Biochemist: A phenylalanine sits on one helix of our target, a PqqD family protein from Novosphingobium, at a site where helices meet strands. The binder is a nanobody, and both chains are numbered sequentially, without an antibody scheme.

Target: MTPPLTGPISKRHDSFVETAIDDETVMMSLQSGDFFSLRGSAAAIWELLDGTRDRAAICAQLALEHTAQPDDIARDVDAFLNDLVSAGLIAAG

Starting binder: QVQLQESGGGLVQAGGSLRLSCAASGRTSSIATMGWFRQAPGKEREFVATVILSYDFIVYADFVKGRFTLSRDNAKNMVYLQMNSLKPEDTAVYYCGAGESREDFYSEGGVDYWGQGTQVTVSS

In silico complex, binder last:
């Protein structure tokens, strides 16, 4: 179980390479060699991880941009951020 | 309560392509992940690619190196694996797997339902 992230969330830019192809972001972890593909909600969340927003601010921004229910937004944000932490791609602080 | 049916396996020459399909039926609303694993003779089953269905996050194993592409058709509860530039080392039984939890979605421990497997044989 990964502890909850606290504070502004940023990408660990030295831990991966990324490129955009059409509506898809493709990444490779420099630690594991695994490849990731982000579309839809994952891509939208990824674009908000700029070191200035904590978990709540990310959810608030998505709620302004979409008609999804706040609880559904929070659930997906929390799950995806945990996946990104587990893959070593983001940090908080 | 979820059934997975693979198709599309077969014999292909090195450098060739195959497209695997996996159809999910039953209580498909309970699944959070779908993906592909493979098992070569005498080896442990290994992760190939998996998608988290709710937000389209896809993870590929490093040996894929861009040669395989996972895609899906939500309307049909279908997941596909497009395999290009196939090598003899890709010879294995390919299994579709589905999990009810996002935890450990890239390992066998995260898979709750398995298909029967489809044989892929790549000749040199």
């Amino acid at each position: 179980m990964t502890p909850p992230l606290t504070g502004p969330i940023s990408k660990r830019h030295d831990s991966f390479v990324e490129t955009a192809i059409d509506d898809e972001t493709v990444m490779m972890s420099l630690q594991s060699g695994d490849f990731f593909s982000l579309r839809g909600s994952a891509a939208a969340i990824w674009e908000l991880l700029d070191g200035t927003r904590d978990r709540a601010a990310i959810c608030a921004q998505l709620a302004l941009e979409h008609t999804a229910q706040p609880d559904d937004i929070a659930r997906d944000v929390d799950a995806f951020l945990n996946d990104l932490v587990s893959a070593g791609l983001i940090a908080a602080g | 309560q979820v059934q997975l049916q693979e198709s599309g396996g077969g014999l292909v020459q090195a450098g060739g392509s195959l497209r695997l399909s996996c159809a999910a039926s039953g209580r498909t609303s309970s699944i959070a992940t779908m993906g592909w694993f493979r098992q070569a003779p005498g080896k442990e089953r290994e992760f190939v690619a998996t998608v988290i269905l709710s937000y389209d996050f896809i993870v590929y194993a490093d040996f894929v190196k861009g040669r395989f592409t996972l895609s899906r058709d939500n309307a049909k509860n279908m997941v596909y694996l497009q395999m290009n530039s196939l090598k003899p080392e890709d010879t294995a039984v390919y299994y579709c797997g589905a999990g009810e939890s996002r935890e450990d979605f890239y390992s066998e421990g995260g898979v709750d339902y398995w298909g029967q497997g489809t044989q892929v044989t790549v000749s040199s």

Structural biologist: That residue is the target's Phe80. Every structure and binding outcome we discuss is computed, not measured. Each round makes one mutation in the working design, the best binder so far, and is judged against it. The starting binder has no reliably predicted position on the target.

Biochemist: Round one is S54G in CDR2, where the serine has no contacts we can assign. Gain, loss or neutral?

Structural biologist: A predicted loss. The placement stays uncertain, so contacts offer no explanation.

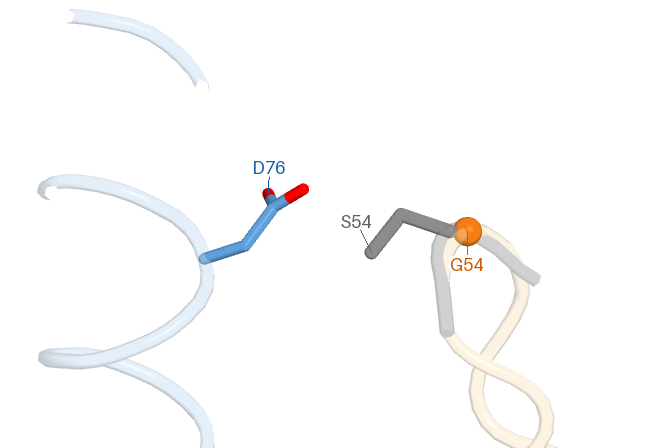
S54G near target Asp76, with the old side chain gray, the new one orange and target residues blue. Each close-up shows one of several predicted models, with close polar atoms joined by dashes; a bond that most other predictions lack is treated as absent in the text.

Biochemist: Next is R102K in CDR3, also without known partners. How would you characterise the outcome?

Structural biologist: Impaired binding, in the model. Lysine keeps the positive charge, but no dependable pose emerges to show what else changes.

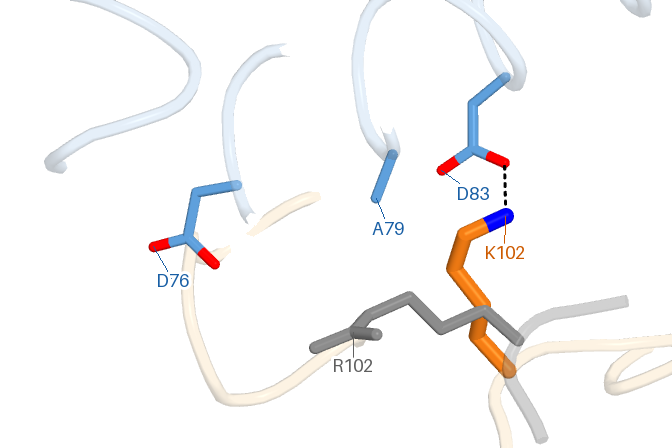
R102K with target Asp76, Ala79 and Asp83.

Biochemist: Y55R replaces a CDR2 tyrosine whose contacts are undefined. Does it damage binding?

Structural biologist: It does; predicted binding suffers. A long, charged side chain here leaves the binder still unplaced.

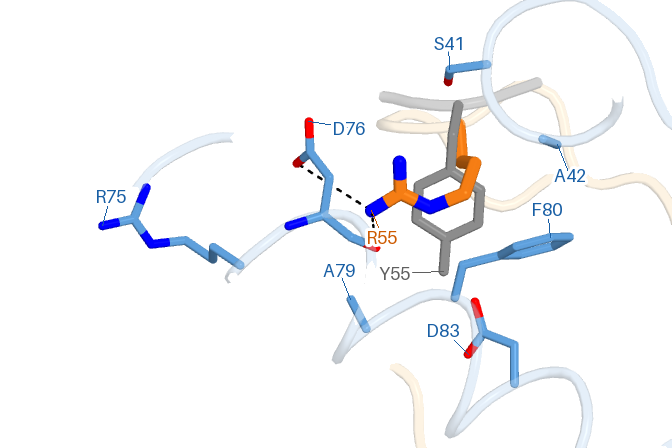
Y55R with target residues including Ala42, Asp76 and Phe80.

Biochemist: Is F57N, at another CDR2 residue without assigned contacts, a neutral change?

Structural biologist: No, it's predicted to be detrimental. An aromatic ring gives way to a small polar amide, but without a trustworthy complex I can't say why that matters.

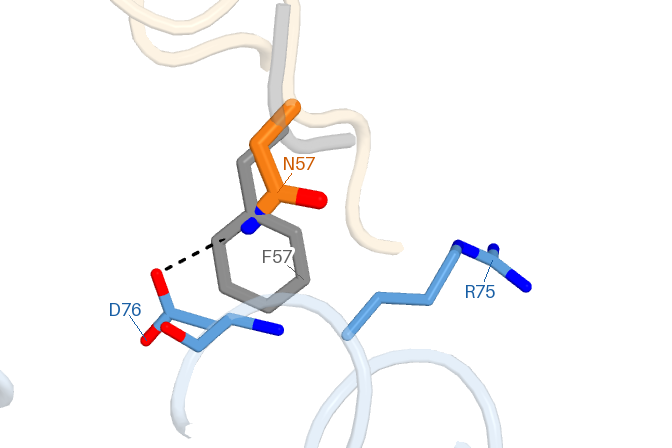
F57N with target Arg75 and Asp76, the old binder laid onto the new pose.

Biochemist: What would you expect from Y55I, starting from that same unplaced tyrosine?

Structural biologist: Expect stronger binding, probably. A credible pose appears, with Ile55 against target Ala42 and Phe80. A compact, branched hydrocarbon seems to suit that nonpolar patch better than tyrosine or arginine. Y55I enters the working design.

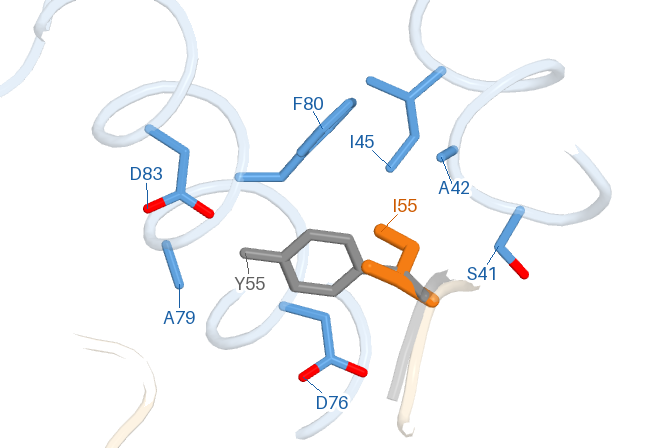
Y55I with target residues including Ala42, Ile45 and Phe80.

Biochemist: In CDR3, Phe105 only grazes target Asp83. If my budget covers only improved binders, does F105Y qualify?

Structural biologist: It doesn't; predicted binding falls sharply, and the pose becomes unreliable. So slight a contact doesn't explain why an added hydroxyl costs so much.

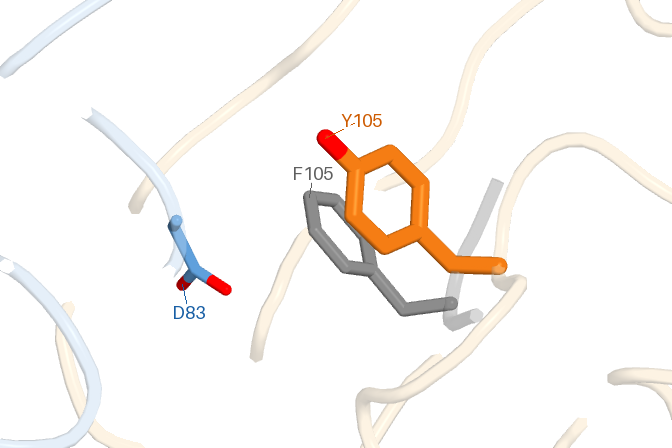
F105Y beside target Asp83.

Biochemist: Val59 in CDR2 rests against target Phe36. Would you label V59L a gain, a loss or neutral?

Structural biologist: A large predicted loss, with no convincing pose left. Leucine is just as nonpolar but longer and branched farther out, so it may fit poorly against the ring.

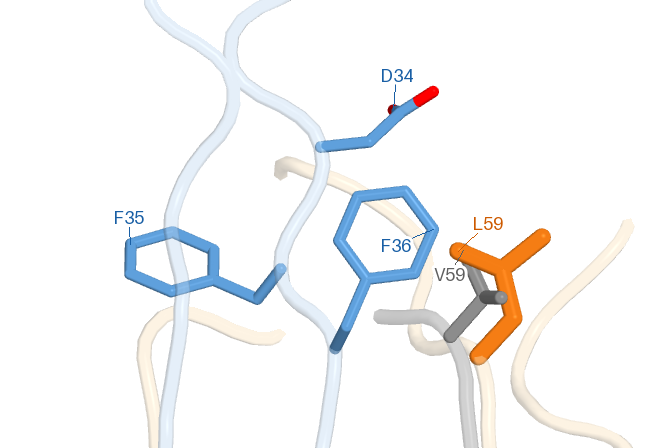
V59L with target Asp34, Phe35 and Phe36.

Biochemist: F105V returns to the phenylalanine brushing target Asp83. What is the binding outcome?

Structural biologist: Severely impaired in the prediction, and the placement is lost. Since both tyrosine and valine fare badly, Phe105 may support the binder's own loop shape, though its target contacts can't establish that.

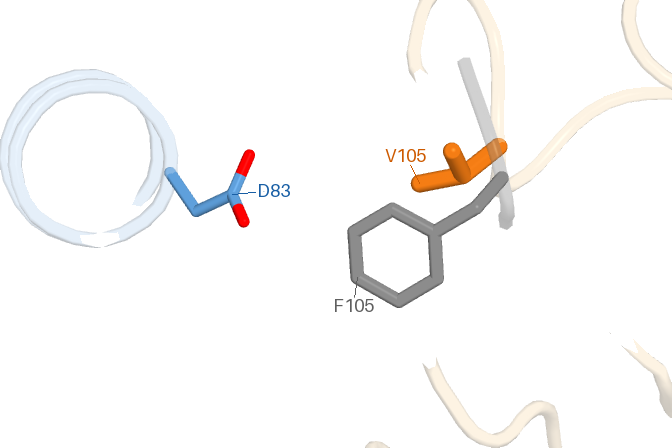
F105V near target Asp83, the variant laid onto the earlier design's pose.

Biochemist: Ile58 in CDR2 forms a backbone-to-backbone hydrogen bond with target Ser37. Does I58H harm binding?

Structural biologist: It does, according to the model, and the pose turns uncertain. Histidine has the same backbone groups, so the effect is presumably indirect. Isoleucine branches at its beta carbon, which favors the extended shape needed to pair with a strand.

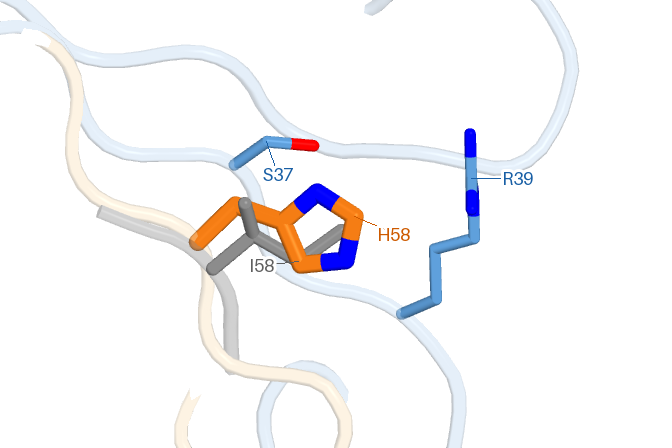
I58H with target Ser37 and Arg39.

Biochemist: V59T alters the valine lying on target Phe36. Is that neutral?

Structural biologist: No, it's computed to be detrimental, though less so than leucine. The binder again has no secure placement. Threonine keeps valine's shape but swaps a methyl for a hydroxyl, suggesting this spot needs both the right size and a nonpolar surface.

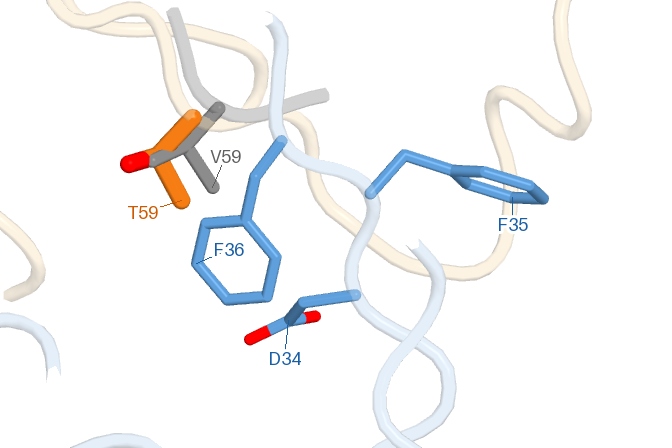
V59T with target Asp34, Phe35 and Phe36.

Biochemist: In the working design, Phe57 nestles among target Phe36, Leu38, Phe80, Asp83 and Leu84. What would you expect from F57N in this setting?

Structural biologist: Expect much weaker binding, likely, with no dependable pose. The ring occupies a mostly hydrophobic pocket between strand and helix. Asparagine probably leaves it underfilled and would have to shed water to enter.

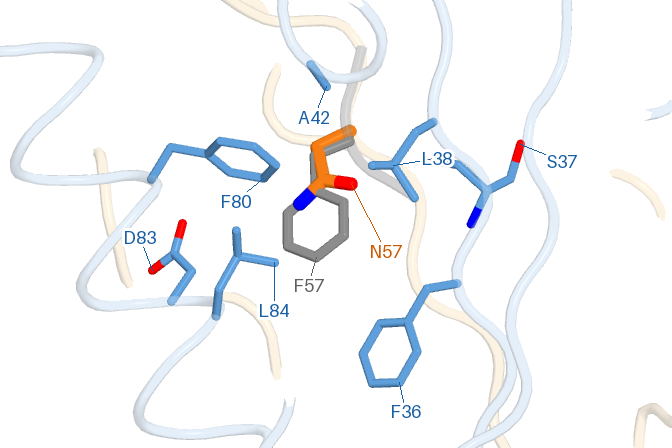
F57N with target residues including Phe36, Leu38 and Phe80, the variant laid onto the earlier design's pose.

Biochemist: Ile55 contacts target Ala42 and Phe80. Does I55V earn a place in a budget reserved for improvements?

Structural biologist: It doesn't; predicted binding is about flat. Val55 lies against target Ser41 and makes a backbone hydrogen bond with Ala42, which may offset losing the Phe80 contact. Either branched side chain seems acceptable, and isoleucine stays.

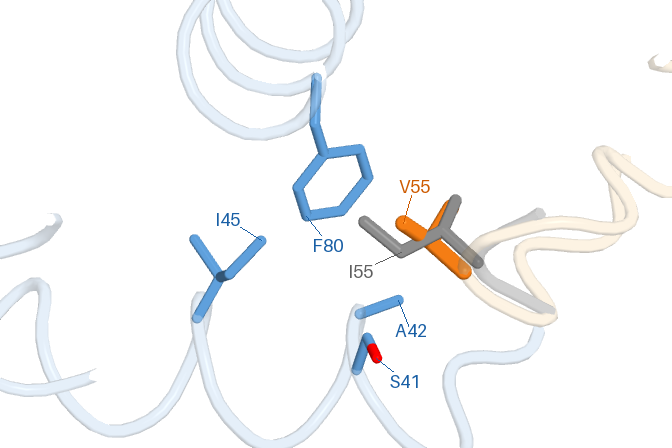
I55V with target Ser41, Ala42, Ile45 and Phe80.

Biochemist: Asp56 in CDR2 lightly touches target Ser37, Leu38 and Arg39. Is D56E a gain, a loss or neutral?

Structural biologist: Neutral, as modelled. Glu56 leans on target Arg39 and forms a backbone hydrogen bond with it, but no salt bridge appears. New contacts need not mean better predicted binding, and we keep aspartate.

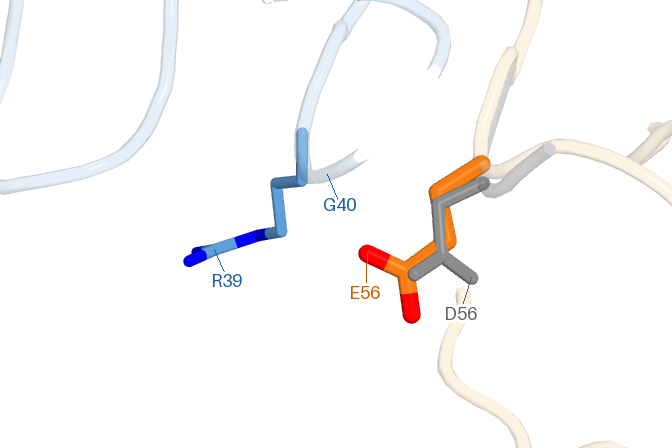
D56E with target Arg39 and Gly40.

Biochemist: Ser54 has no persistent target contact in the working design. How would you characterise S54P?

Structural biologist: Greatly improved binding, the model predicts. Pro54 sits against target Asp76, and neighboring Ile55 now also reaches target Ile45, Asp76 and Val77, although binder Asp62 loses a backbone hydrogen bond to target Asp34. Proline restricts the backbone and may hold the loop so that Ile55 seats more deeply. That would fit the earlier predicted loss with flexible glycine. S54P joins the working design.

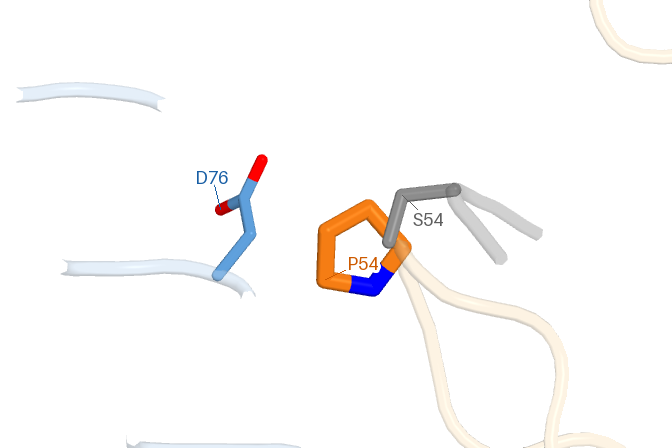
S54P beside target Asp76.

Biochemist: Ile55 now touches target Ser41, Ala42, Ile45, Asp76, Val77 and Phe80. With the proline in place, does I55Y damage binding?

Structural biologist: It does; predicted binding suffers badly and the pose is no longer credible. Proline evidently can't compensate for restoring tyrosine. The recess between the helices seems to accept a compact aliphatic group but not a bulky ring.

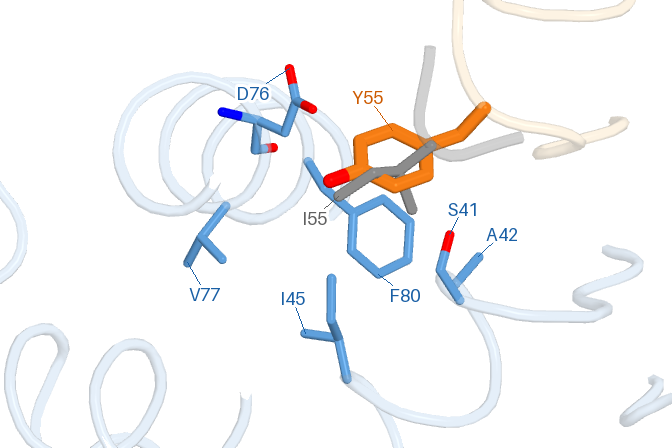
I55Y with target residues including Ala42, Ile45, Val77 and Phe80.

Biochemist: Phe57 contacts target Phe36, Leu38, Phe80, Asp83, Leu84, Ala87 and Leu89. Is F57I a neutral change?

Structural biologist: No, it's strongly detrimental in the prediction, leaving the placement in doubt. Taken with asparagine, this suggests that hydrophobicity alone isn't enough. The pocket probably needs the reach and flat face of the ring.

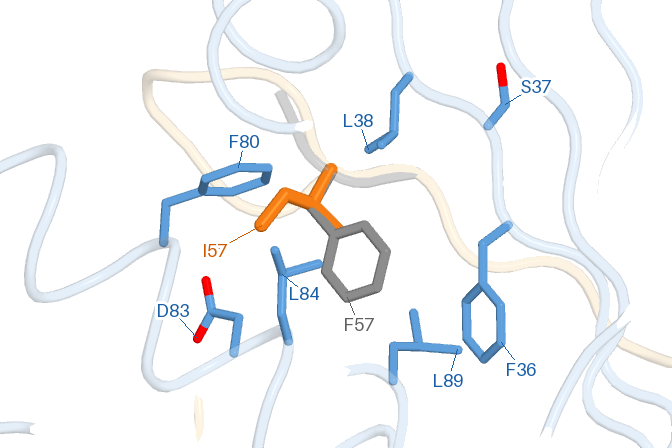
F57I with target residues including Phe36, Phe80 and Leu84, the variant laid onto the earlier design's pose.

Biochemist: Asp56 now just skims target Ser37, Leu38 and Ala42. What would you expect from D56G?

Structural biologist: Expect far weaker binding, likely. Gly56 still brushes target Ser37 and Ala42, but Ile55 loses its contacts with target Ile45 and Val77. Since glutamate is tolerated, glycine may loosen the loop between Ile55 and Phe57, though losing the negative charge could also matter.

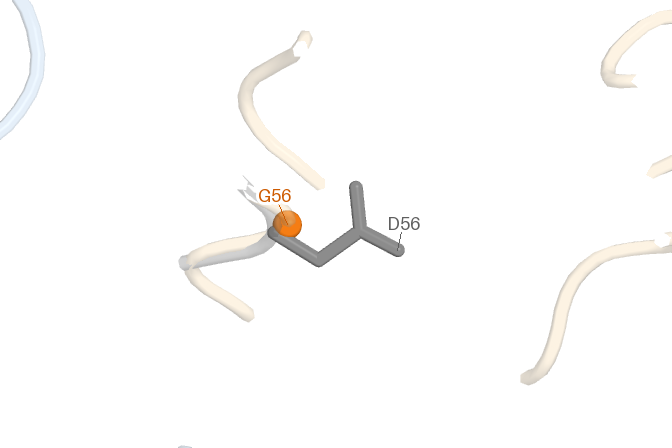
D56G, with no target residue close enough to be drawn.

Biochemist: Ile58 rests on target Ser37 and keeps its backbone hydrogen bond there. If I fund only improvements, does I58V qualify?

Structural biologist: It doesn't; computed binding is essentially level. Val58 preserves both the packing and the hydrogen bond. Unlike histidine, it is beta-branched, which supports the idea that this position favors a strand-forming residue. Isoleucine stays.

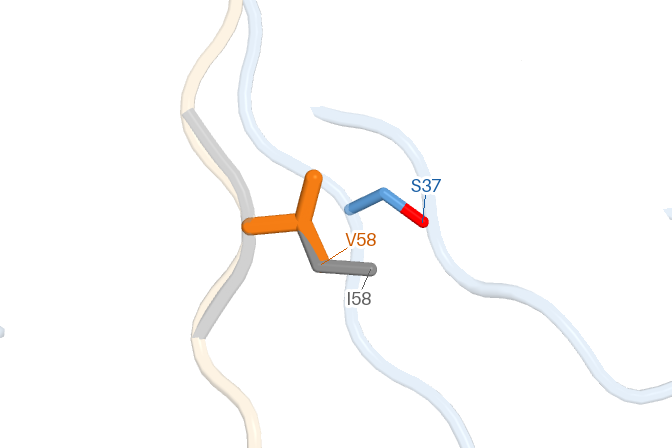
I58V beside target Ser37.

Biochemist: Which design comes out best overall?

Structural biologist: The one carrying Y55I and S54P. It has a confidently modelled interface and is predicted to bind far better than the starting nanobody.

Final binder: QVQLQESGGGLVQAGGSLRLSCAASGRTSSIATMGWFRQAPGKEREFVATVILPIDFIVYADFVKGRFTLSRDNAKNMVYLQMNSLKPEDTAVYYCGAGESREDFYSEGGVDYWGQGTQVTVSS

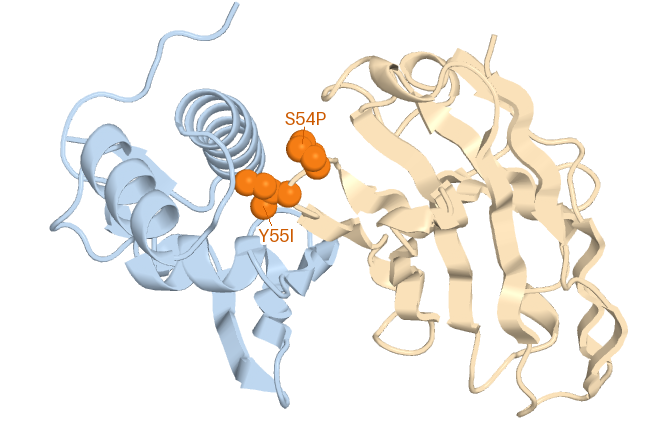
The whole final complex, with the target pale blue, the binder pale orange and the side chains changed by S54P and Y55I as orange spheres.

Biochemist: So what does this target want from a binder?

Structural biologist: The predictions favor a firmly shaped CDR2 with hydrophobic side chains on either side of target Phe80. Binder position 55 needs a compact, branched one, like isoleucine, for the recess by target Ala42, Ile45 and Val77. Position 57 needs phenylalanine for the pocket lined by target Phe36, Leu38 and Leu84. Proline suits position 54, and an acidic residue is acceptable at 56.

Along the target's strand, the predictions favor isoleucine or valine at 58, pairing with Ser37, and valine at 59, against Phe36. In the framework, binder Tyr60 extends the backbone pairing to target Phe35, and Asp62 touches target Gly33. On the helix, target Asp83 meets binder Ile52 and forms a salt bridge with Arg102. Phe105 is worth keeping too, although its contacts don't show why.

The predictions argue against glycine at 54 or 56, tyrosine or arginine at 55, smaller nonaromatic residues at 57, histidine at 58, and a longer or more polar side chain at 59.